# Substitutions in a minibinder against an L7ae family protein

The binder covered a mostly helical surface of a 50S ribosomal protein L7ae family protein from Thermotogota. One target helix offered a nonpolar floor of glycine, alanine, phenylalanine and isoleucine, with lysines at its far end, while a second helix and an adjoining loop added a leucine and a charged rim. All structures and binding outcomes described here were computed, not measured.

Target sequence: MGFEGYYEIKKDQELAGFLGIAAKTKKIVVGKDHIKSYLKTPKITKKLLILACDISEGQKKDWMHRGSYAGAKILYLCHTPKTLLAKAIGKTEVSAVAIADDRLIDGLVAKLGLS

Starting binder, 65 residues in three helices: QNFSRAEVEILAEKLEEFQEAKVKKNPKFYRRFRRLIRRIRRTKSEKDLLELVADLDEFEAELAQ

Predicted starting complex, target first:
Amino acid sequence: MGFEGYYEIKKDQELAGFLGIAAKTKKIVVGKDHIKSYLKTPKITKKLLILACDISEGQKKDWMHRGSYAGAKILYLCHTPKTLLAKAIGKTEVSAVAIADDRLIDGLVAKLGLS
Amino acid sequence: QNFSRAEVEILAEKLEEFQEAKVKKNPKFYRRFRRLIRRIRRTKSEKDLLELVADLDEFEAELAQ
């Protein structure tokens, strides 16, 4: 579905701890404008987006287009709605989250077994 | 899924990079921070990580006072 950097994550219940600790590092990007800016930043060599399962189709298509153009990995969480994604990172409601750190992205990729 | 040593080490390193400078000026908070970091590196389950997130929330609230 989509491009090579797109993954549907079914075992998404095991992400809350990782995301909770990562959020304490200030390397989590939230907000549409902030994520758009992150995707356009050439110095950020590894880019990764995380999408909640109940994100609107329009928003999902927009993030997939922008992410594909930026060479980002996109993780669609099959069972994690916006409220649970927000809870994991200490926010109220978020539809999308980006990770602005190469090492944290590597850790998440390894945790999920992505190749 | 399993917990790899690489995963917990990356989390510990990034947390140290961000928080250590803030806490090392106060020896009491620094000792607590180092213990939290050791717990992260010894984590073997998602349950342990969730407990650490809660403990880090408490630590940050006290540090902010």
């Amino acid at each position: 579905m989509g491009f090579e950097g797109y993954y549907e994550i079914k075992k998404d219940q095991e992400l809350a701890g990782f995301l909770g600790i990562a959020a304490k590092t200030k390397k989590i990007v939230v907000g549409k404008d902030h994520i758009k800016s992150y995707l356009k930043t050439p110095k950020i060599t590894k880019k990764l987006l995380i999408l909640a399962c109940d994100i609107s189709e329009g928003q999902k298509k927009d993030w997939m287009h922008r992410g594909s153009y930026a060479g980002a990995k996109i993780l669609y969480l099959c069972h994690t709605p916006k409220t649970l994604l927000a809870k994991a990172i200490g926010k109220t409601e978020v539809s999308a989250v980006a990770i602005a750190d190469d090492r944290l992205i590597d850790g998440l990729v390894a945790k999920l077994g992505l190749s | 899924q399993n917990f790899s040593r690489a995963e917990v080490e990356i989390l510990a390193e990034k947390l140290e990079e961000f928080q250590e400078a803030k806490v090392k000026k106060n020896p009491k908070f620094y000792r607590r921070f180092r213990r939290l970091i050791r717990r992260i590196r010894r984590t073997k389950s998602e349950k342990d990580l969730l407990e650490l997130v809660a403990d880090l929330d408490e630590f940050e609230a006290e540090l902010a006072q």

The binder's first helix lay against target Phe18, Ile21, Thr25 and Leu104, and its third ran from target Glu14 to Lys24. Its second helix reached only target Ile21.

## Leu50→Ile + Leu52→Phe

In the binder's third helix, Leu50 rested on target Ala16 and Gly17, while Leu52 grazed target Ile21. Replacing both was predicted to be severely damaging. No reliable binding arrangement emerged. A branch next to the backbone or a bulky ring may have disturbed helix packing, but their effects could not be separated.

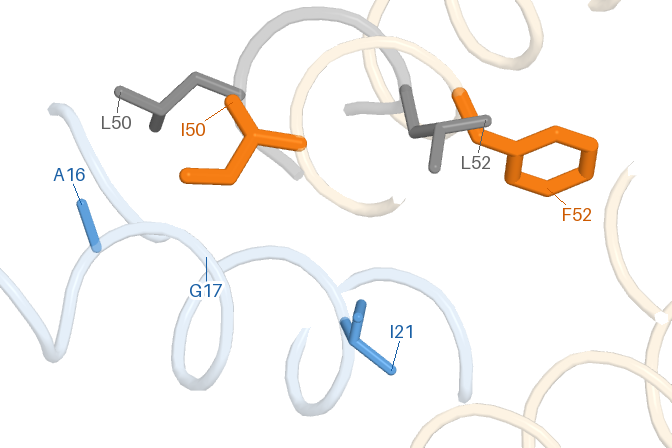
Leu50→Ile + Leu52→Phe near target Ala16, Gly17 and Ile21, with old side chains gray, new ones orange and target residues blue. Dashes in these pictures mark polar contacts in a single prediction; the text goes by what most predictions agree on, which may be fewer bonds.

## Asn2→Ser + Phe18→Arg

Binder Asn2, in the N-terminal loop, had no consistent partner, and binder Phe18, in the first helix, lay against target Thr25 and Lys26. This design was a far poorer predicted binder than the starting one. It could not be placed with confidence, perhaps because arginine brought positive charge to a lysine-rich patch.

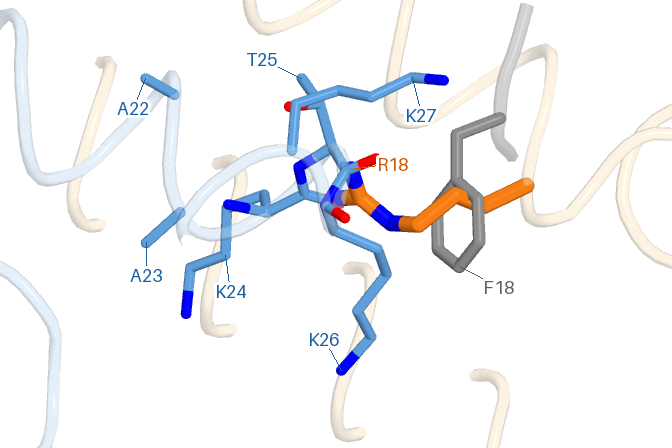
Phe18→Arg, overlaid on the earlier pose, near target Lys24, Thr25, Lys26 and Lys27.

## Lys14→Leu + Phe18→Ala

Lys14, in the binder's first helix, touched target Thr25 and Leu104 and formed a salt bridge with target Asp101. One turn along, binder Phe18 met target Thr25 and Lys26. The pair of substitutions was predicted to be advantageous and was carried forward.

Leu14 gave up the salt bridge but kept those neighbors and added target Arg103, which also paired with binder Glu17. Ala18 retained both of the ring's partners. Leucine plausibly suited the nonpolar parts of this site, although neither substitution was tested alone.

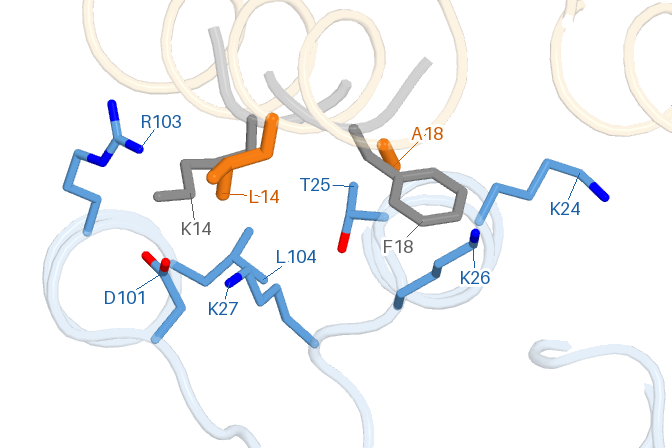
Lys14→Leu + Phe18→Ala with target Thr25, Lys26, Asp101, Arg103 and Leu104.

## Leu11→Glu + Gln19→Asp

On the binder's first helix, Leu11 sat against target Phe18, Ile21 and Ala22, and Gln19 hydrogen-bonded to the backbone of target Lys24. Compared with the best design so far, the result was a much poorer predicted binder. Its position was uncertain, probably reflecting the cost of burying a carboxylate on the nonpolar floor.

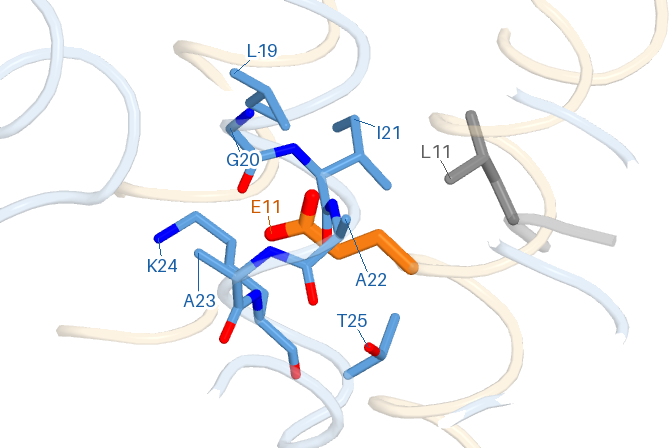
Leu11→Glu, overlaid on the earlier pose, near target Ile21 and Ala22.

## Leu11→Ile + Glu60→Gln

Binder Leu11 contacted target Phe18, Ile21 and Ala22, while Glu60, in the third helix, formed a salt bridge with target Lys24. These substitutions were predicted to be highly damaging. Ile11 no longer reached target Ala22, and Gln60 touched the lysine without pairing charges. Hydrogen bonds to the target backbone at Ala16 and Lys24 also disappeared. Altered shape, lost charge or both could have been responsible.

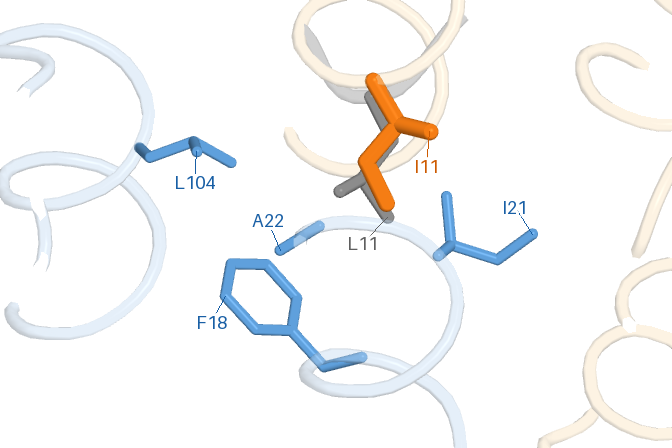
Leu11→Ile among target Phe18, Ile21, Ala22 and Leu104.

## Leu14→Asn + Glu46→Asp

Binder Leu14 lay among target Thr25, Asp101, Arg103 and Leu104. Glu46, early in the binder's third helix, touched target Glu14 and Leu15 and hydrogen-bonded to the target backbone at Ala16 and Gly17. A far poorer predicted binder resulted. It had no dependable pose, possibly because polar asparagine could not replace leucine's packing.

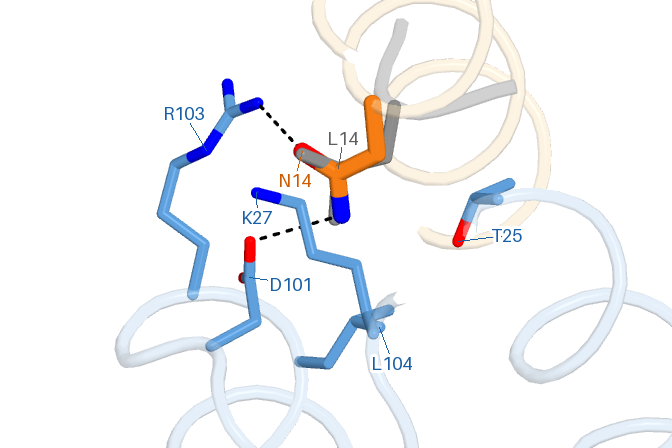
Leu14→Asn near target Thr25, Asp101, Arg103 and Leu104.

## Gln1→Arg + Glu60→Trp

The binder's terminal Gln1 brushed target Glu14, and its Glu60 paired with target Lys24. The combination was predicted to be damaging. Arg1 lay against the like-charged target Lys111, and Trp60 made only glancing contact with target Lys24. Repulsion and the missing salt bridge may both have contributed.

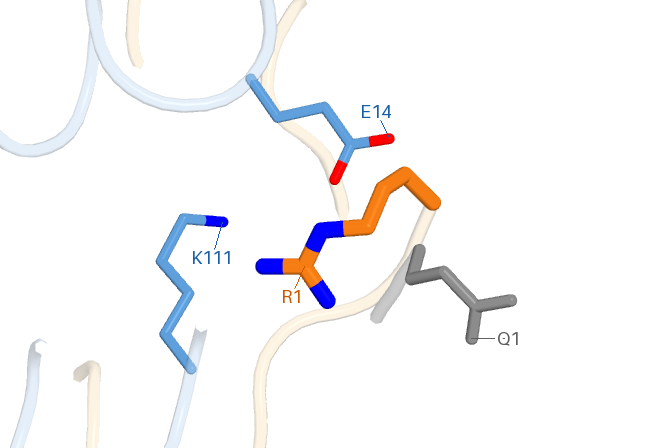
Gln1→Arg with target Glu14 and Lys111.

## Leu49→Arg

Leu49, in the binder's third helix, covered target Gly17. This single substitution was predicted to be severely damaging. Arg49 still touched the glycine, so the contacts did not explain the result. One likely cost was confining a charged group where little water could reach it.

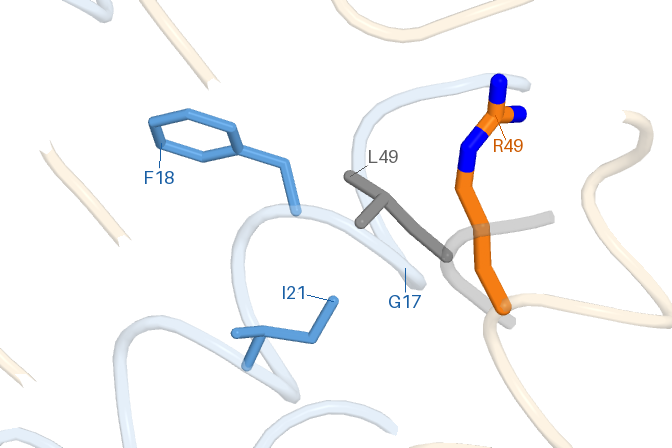
Leu49→Arg beside target Gly17, Phe18 and Ile21.

## Leu14→Phe + Ile40→Leu

Binder Leu14 met target Thr25, Asp101, Arg103 and Leu104, while Ile40, in the second helix, skimmed target Ile21. The design was a poorer predicted binder than the best so far. Phe14 exchanged target Arg103 for Lys27, binder Glu17 lost its salt bridge, and Leu40 remained in marginal contact. The ring may have been too large for the site, though Leu40 could have shared responsibility.

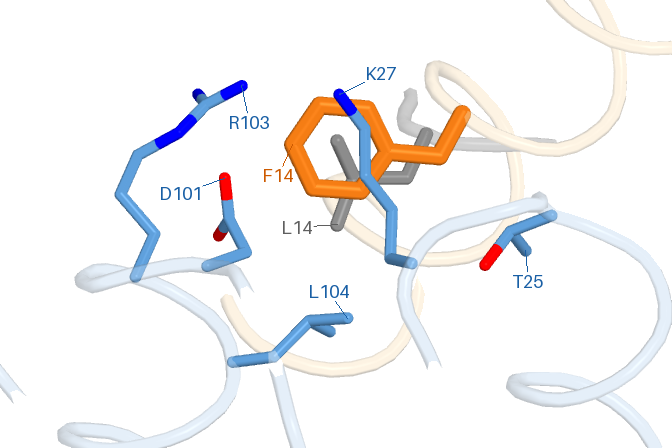
Leu14→Phe with target Thr25, Lys27, Asp101, Arg103 and Leu104.

## Glu7→Leu

Early in the binder's first helix, Glu7 touched target Gly107 and Lys111 and hydrogen-bonded to the latter's backbone. Leucine was predicted to be advantageous, and it joined Leu14 and Ala18 in the best design so far.

Leu7 kept both neighbors and added target Phe18, which binder Leu49 now also touched. Binder Ser4 reached target Lys111, and binder Leu11 reached target Leu104. A more continuous nonpolar cluster apparently outweighed the lost hydrogen bond.

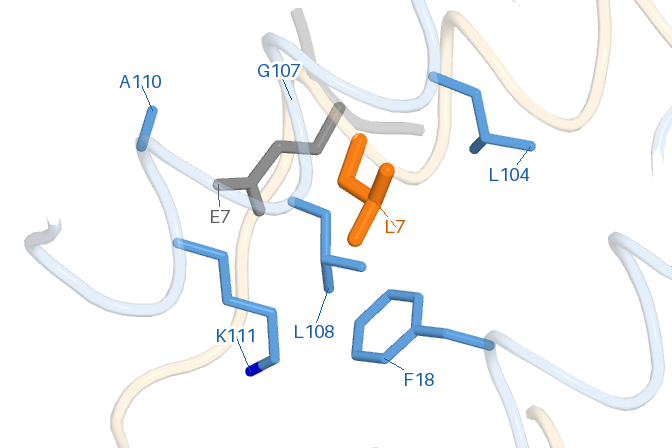
Glu7→Leu among target Phe18, Leu104, Gly107 and Lys111.

## Leu11→Ile + Leu15→Ser

Binder Leu11 now contacted target Phe18, Ile21, Ala22 and Leu104, and Leu15, a turn away, leaned on target Lys24. Changing both gave a much poorer predicted binder. The binder shifted, leaving Ile11 on target Thr25 and Ser15 without a stable partner. This second setback involving Ile11 suggested that leucine's shape mattered, although another substitution accompanied it each time.

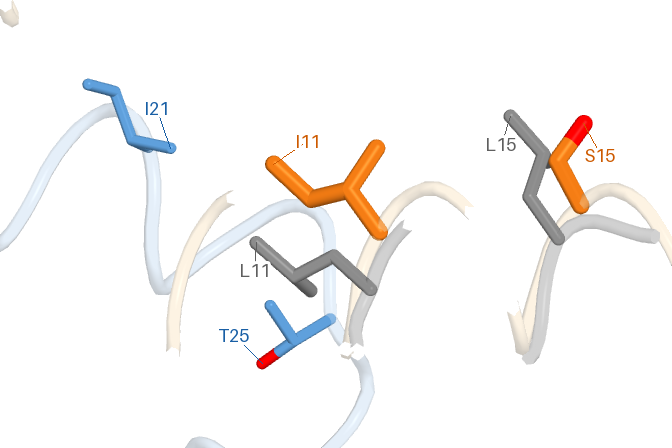
Leu11→Ile + Leu15→Ser near target Ile21 and Thr25, with the old binder overlaid on the new pose.

## Leu50→Arg

Binder Leu50 lay over target Ala16 and Gly17. Arginine was predicted to be tolerated, with little change, and was not retained. It only brushed target Gln13, Ala16 and Gly17, suggesting an edge position where close packing was dispensable and a charge could remain in water.

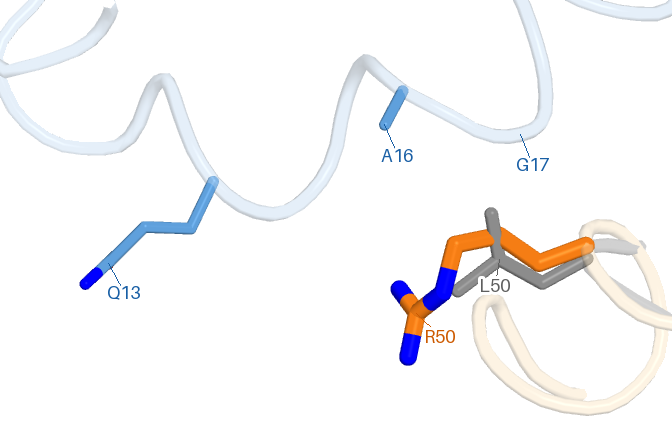
Leu50→Arg near target Gln13, Ala16 and Gly17.

## Leu15→Val + Gln19→Leu

Both binder residues engaged target Lys24, Leu15 through packing and Gln19 through a hydrogen bond to its backbone. Predicted binding was about the same, and the best design so far stood. Val15 kept the contact, whereas Leu19 had no lasting one, so that hydrogen bond appeared nonessential.

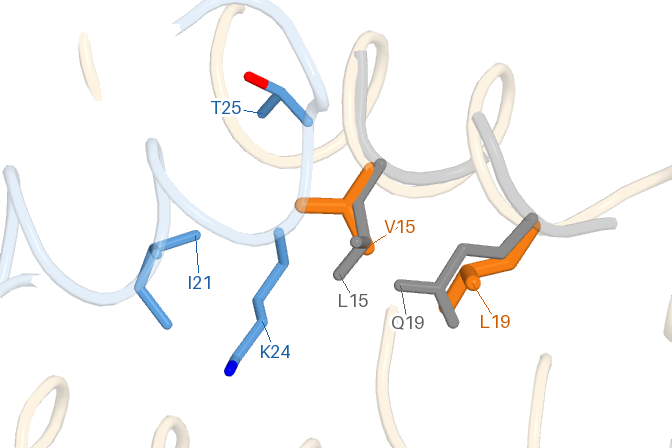
Leu15→Val + Gln19→Leu with target Ile21, Lys24 and Thr25.

## Phe3→Tyr + Leu52→Val

Phe3, in the binder's N-terminal loop, rested on target Phe18, and binder Leu52 scarcely reached target Ile21. This design was a better predicted binder, and both substitutions were kept.

Tyr3 hydrogen-bonded to the target backbone at Glu14 and Phe18 and packed against target Phe18 and Lys111. Val52 stayed peripheral, and binder Leu11 lost contact with target Ala22 and Leu104. The added hydroxyl offered the likeliest explanation for the gain, but a contribution from valine could not be excluded.

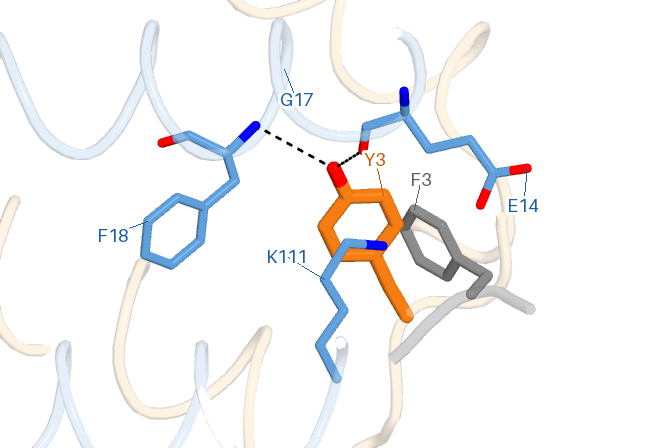
Phe3→Tyr with target Glu14, Gly17, Phe18 and Lys111.

## Leu7→Val + Leu56→Phe

Binder Leu7 touched target Phe18, Gly107 and Lys111, while Leu56, in the third helix, met target Lys24. The substitutions were predicted to be tolerated but were not adopted. Val7 lost only the Lys111 contact and Phe56 kept its partner, suggesting some freedom in nonpolar side-chain size at both sites.

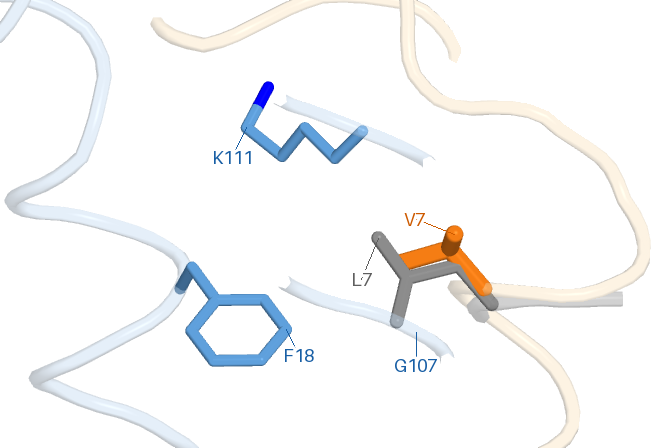
Leu7→Val beside target Phe18, Gly107 and Lys111.

## Glu46→Asp + Leu50→Gln

Binder Glu46 hydrogen-bonded to the backbone of target Ala16 and Gly17, the same residues that binder Leu50 covered. This pair was predicted to be tolerated, leaving the best design so far unchanged. Asp46 kept those bonds and added one to the backbone of target Phe18, while Gln50 touched target Ala16. Either carboxylate seemed to suit this site, pointing to Asn14 as the likelier liability in the earlier Asp46 design.

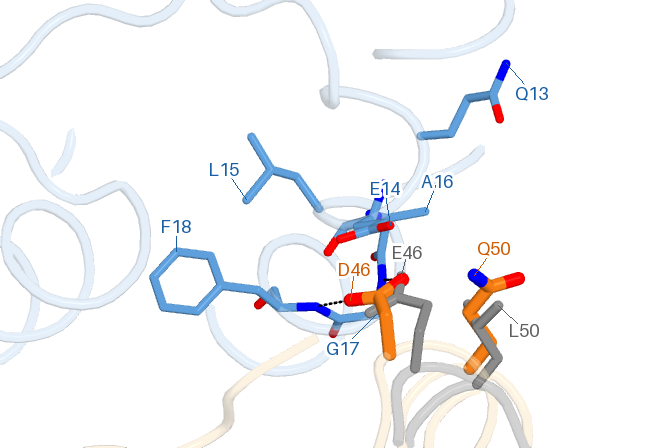
Glu46→Asp + Leu50→Gln along target Gln13 to Phe18.

## Ile40→Val

Ile40, in the binder's second helix, now packed against target Ile21. Shortening it was predicted to be damaging. Val40 hardly reached that residue, and new contacts from binder Leu15 to target Ile21 and Thr25 apparently did not compensate.

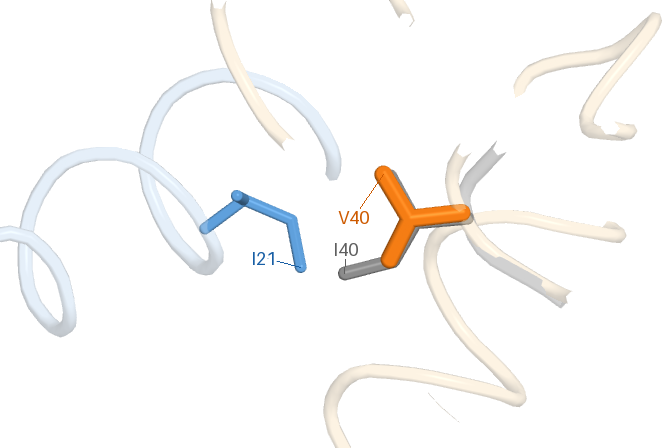
Ile40→Val beside target Ile21.

## The final design and what the predictions favored

The best design overall carried Phe3→Tyr + Glu7→Leu + Lys14→Leu + Phe18→Ala + Leu52→Val. It was a far better predicted binder than the starting design, with a confidently modelled interface.

Final sequence: QNYSRALVEILAELLEEAQEAKVKKNPKFYRRFRRLIRRIRRTKSEKDLLEVVADLDEFEAELAQ

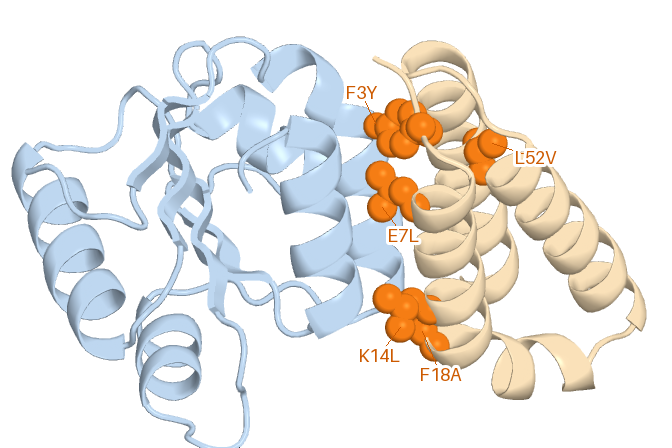
The final complex, with the target pale blue, the binder pale orange and side chains differing from the start as orange spheres.

The predictions favored nonpolar cover over target Gly17, Phe18, Ile21 and Leu104, supplied by binder leucines 7, 11, 14 and 49 and by Ile40. Single substitutions supported this directly at positions 7, 40 and 49, whereas the evidence at 11 and 14 came from pairs.

Around that core, they favored hydrogen bonds to the target backbone from binder Tyr3 and an acidic residue at 46. The best model also paired binder Glu13 and Glu17 with target Arg103, and binder Asp57 and Glu60 with target Lys24. Binder positions 19 and 50 were permissive, and 7, 15 and 56 each accepted another nonpolar residue.

The predictions argued against arginine at binder position 49 and a shorter side chain at 40. Less directly, they disfavored replacing Leu11, placing asparagine or phenylalanine at 14, removing the charge at 60, and adding arginine beside the target's lysines.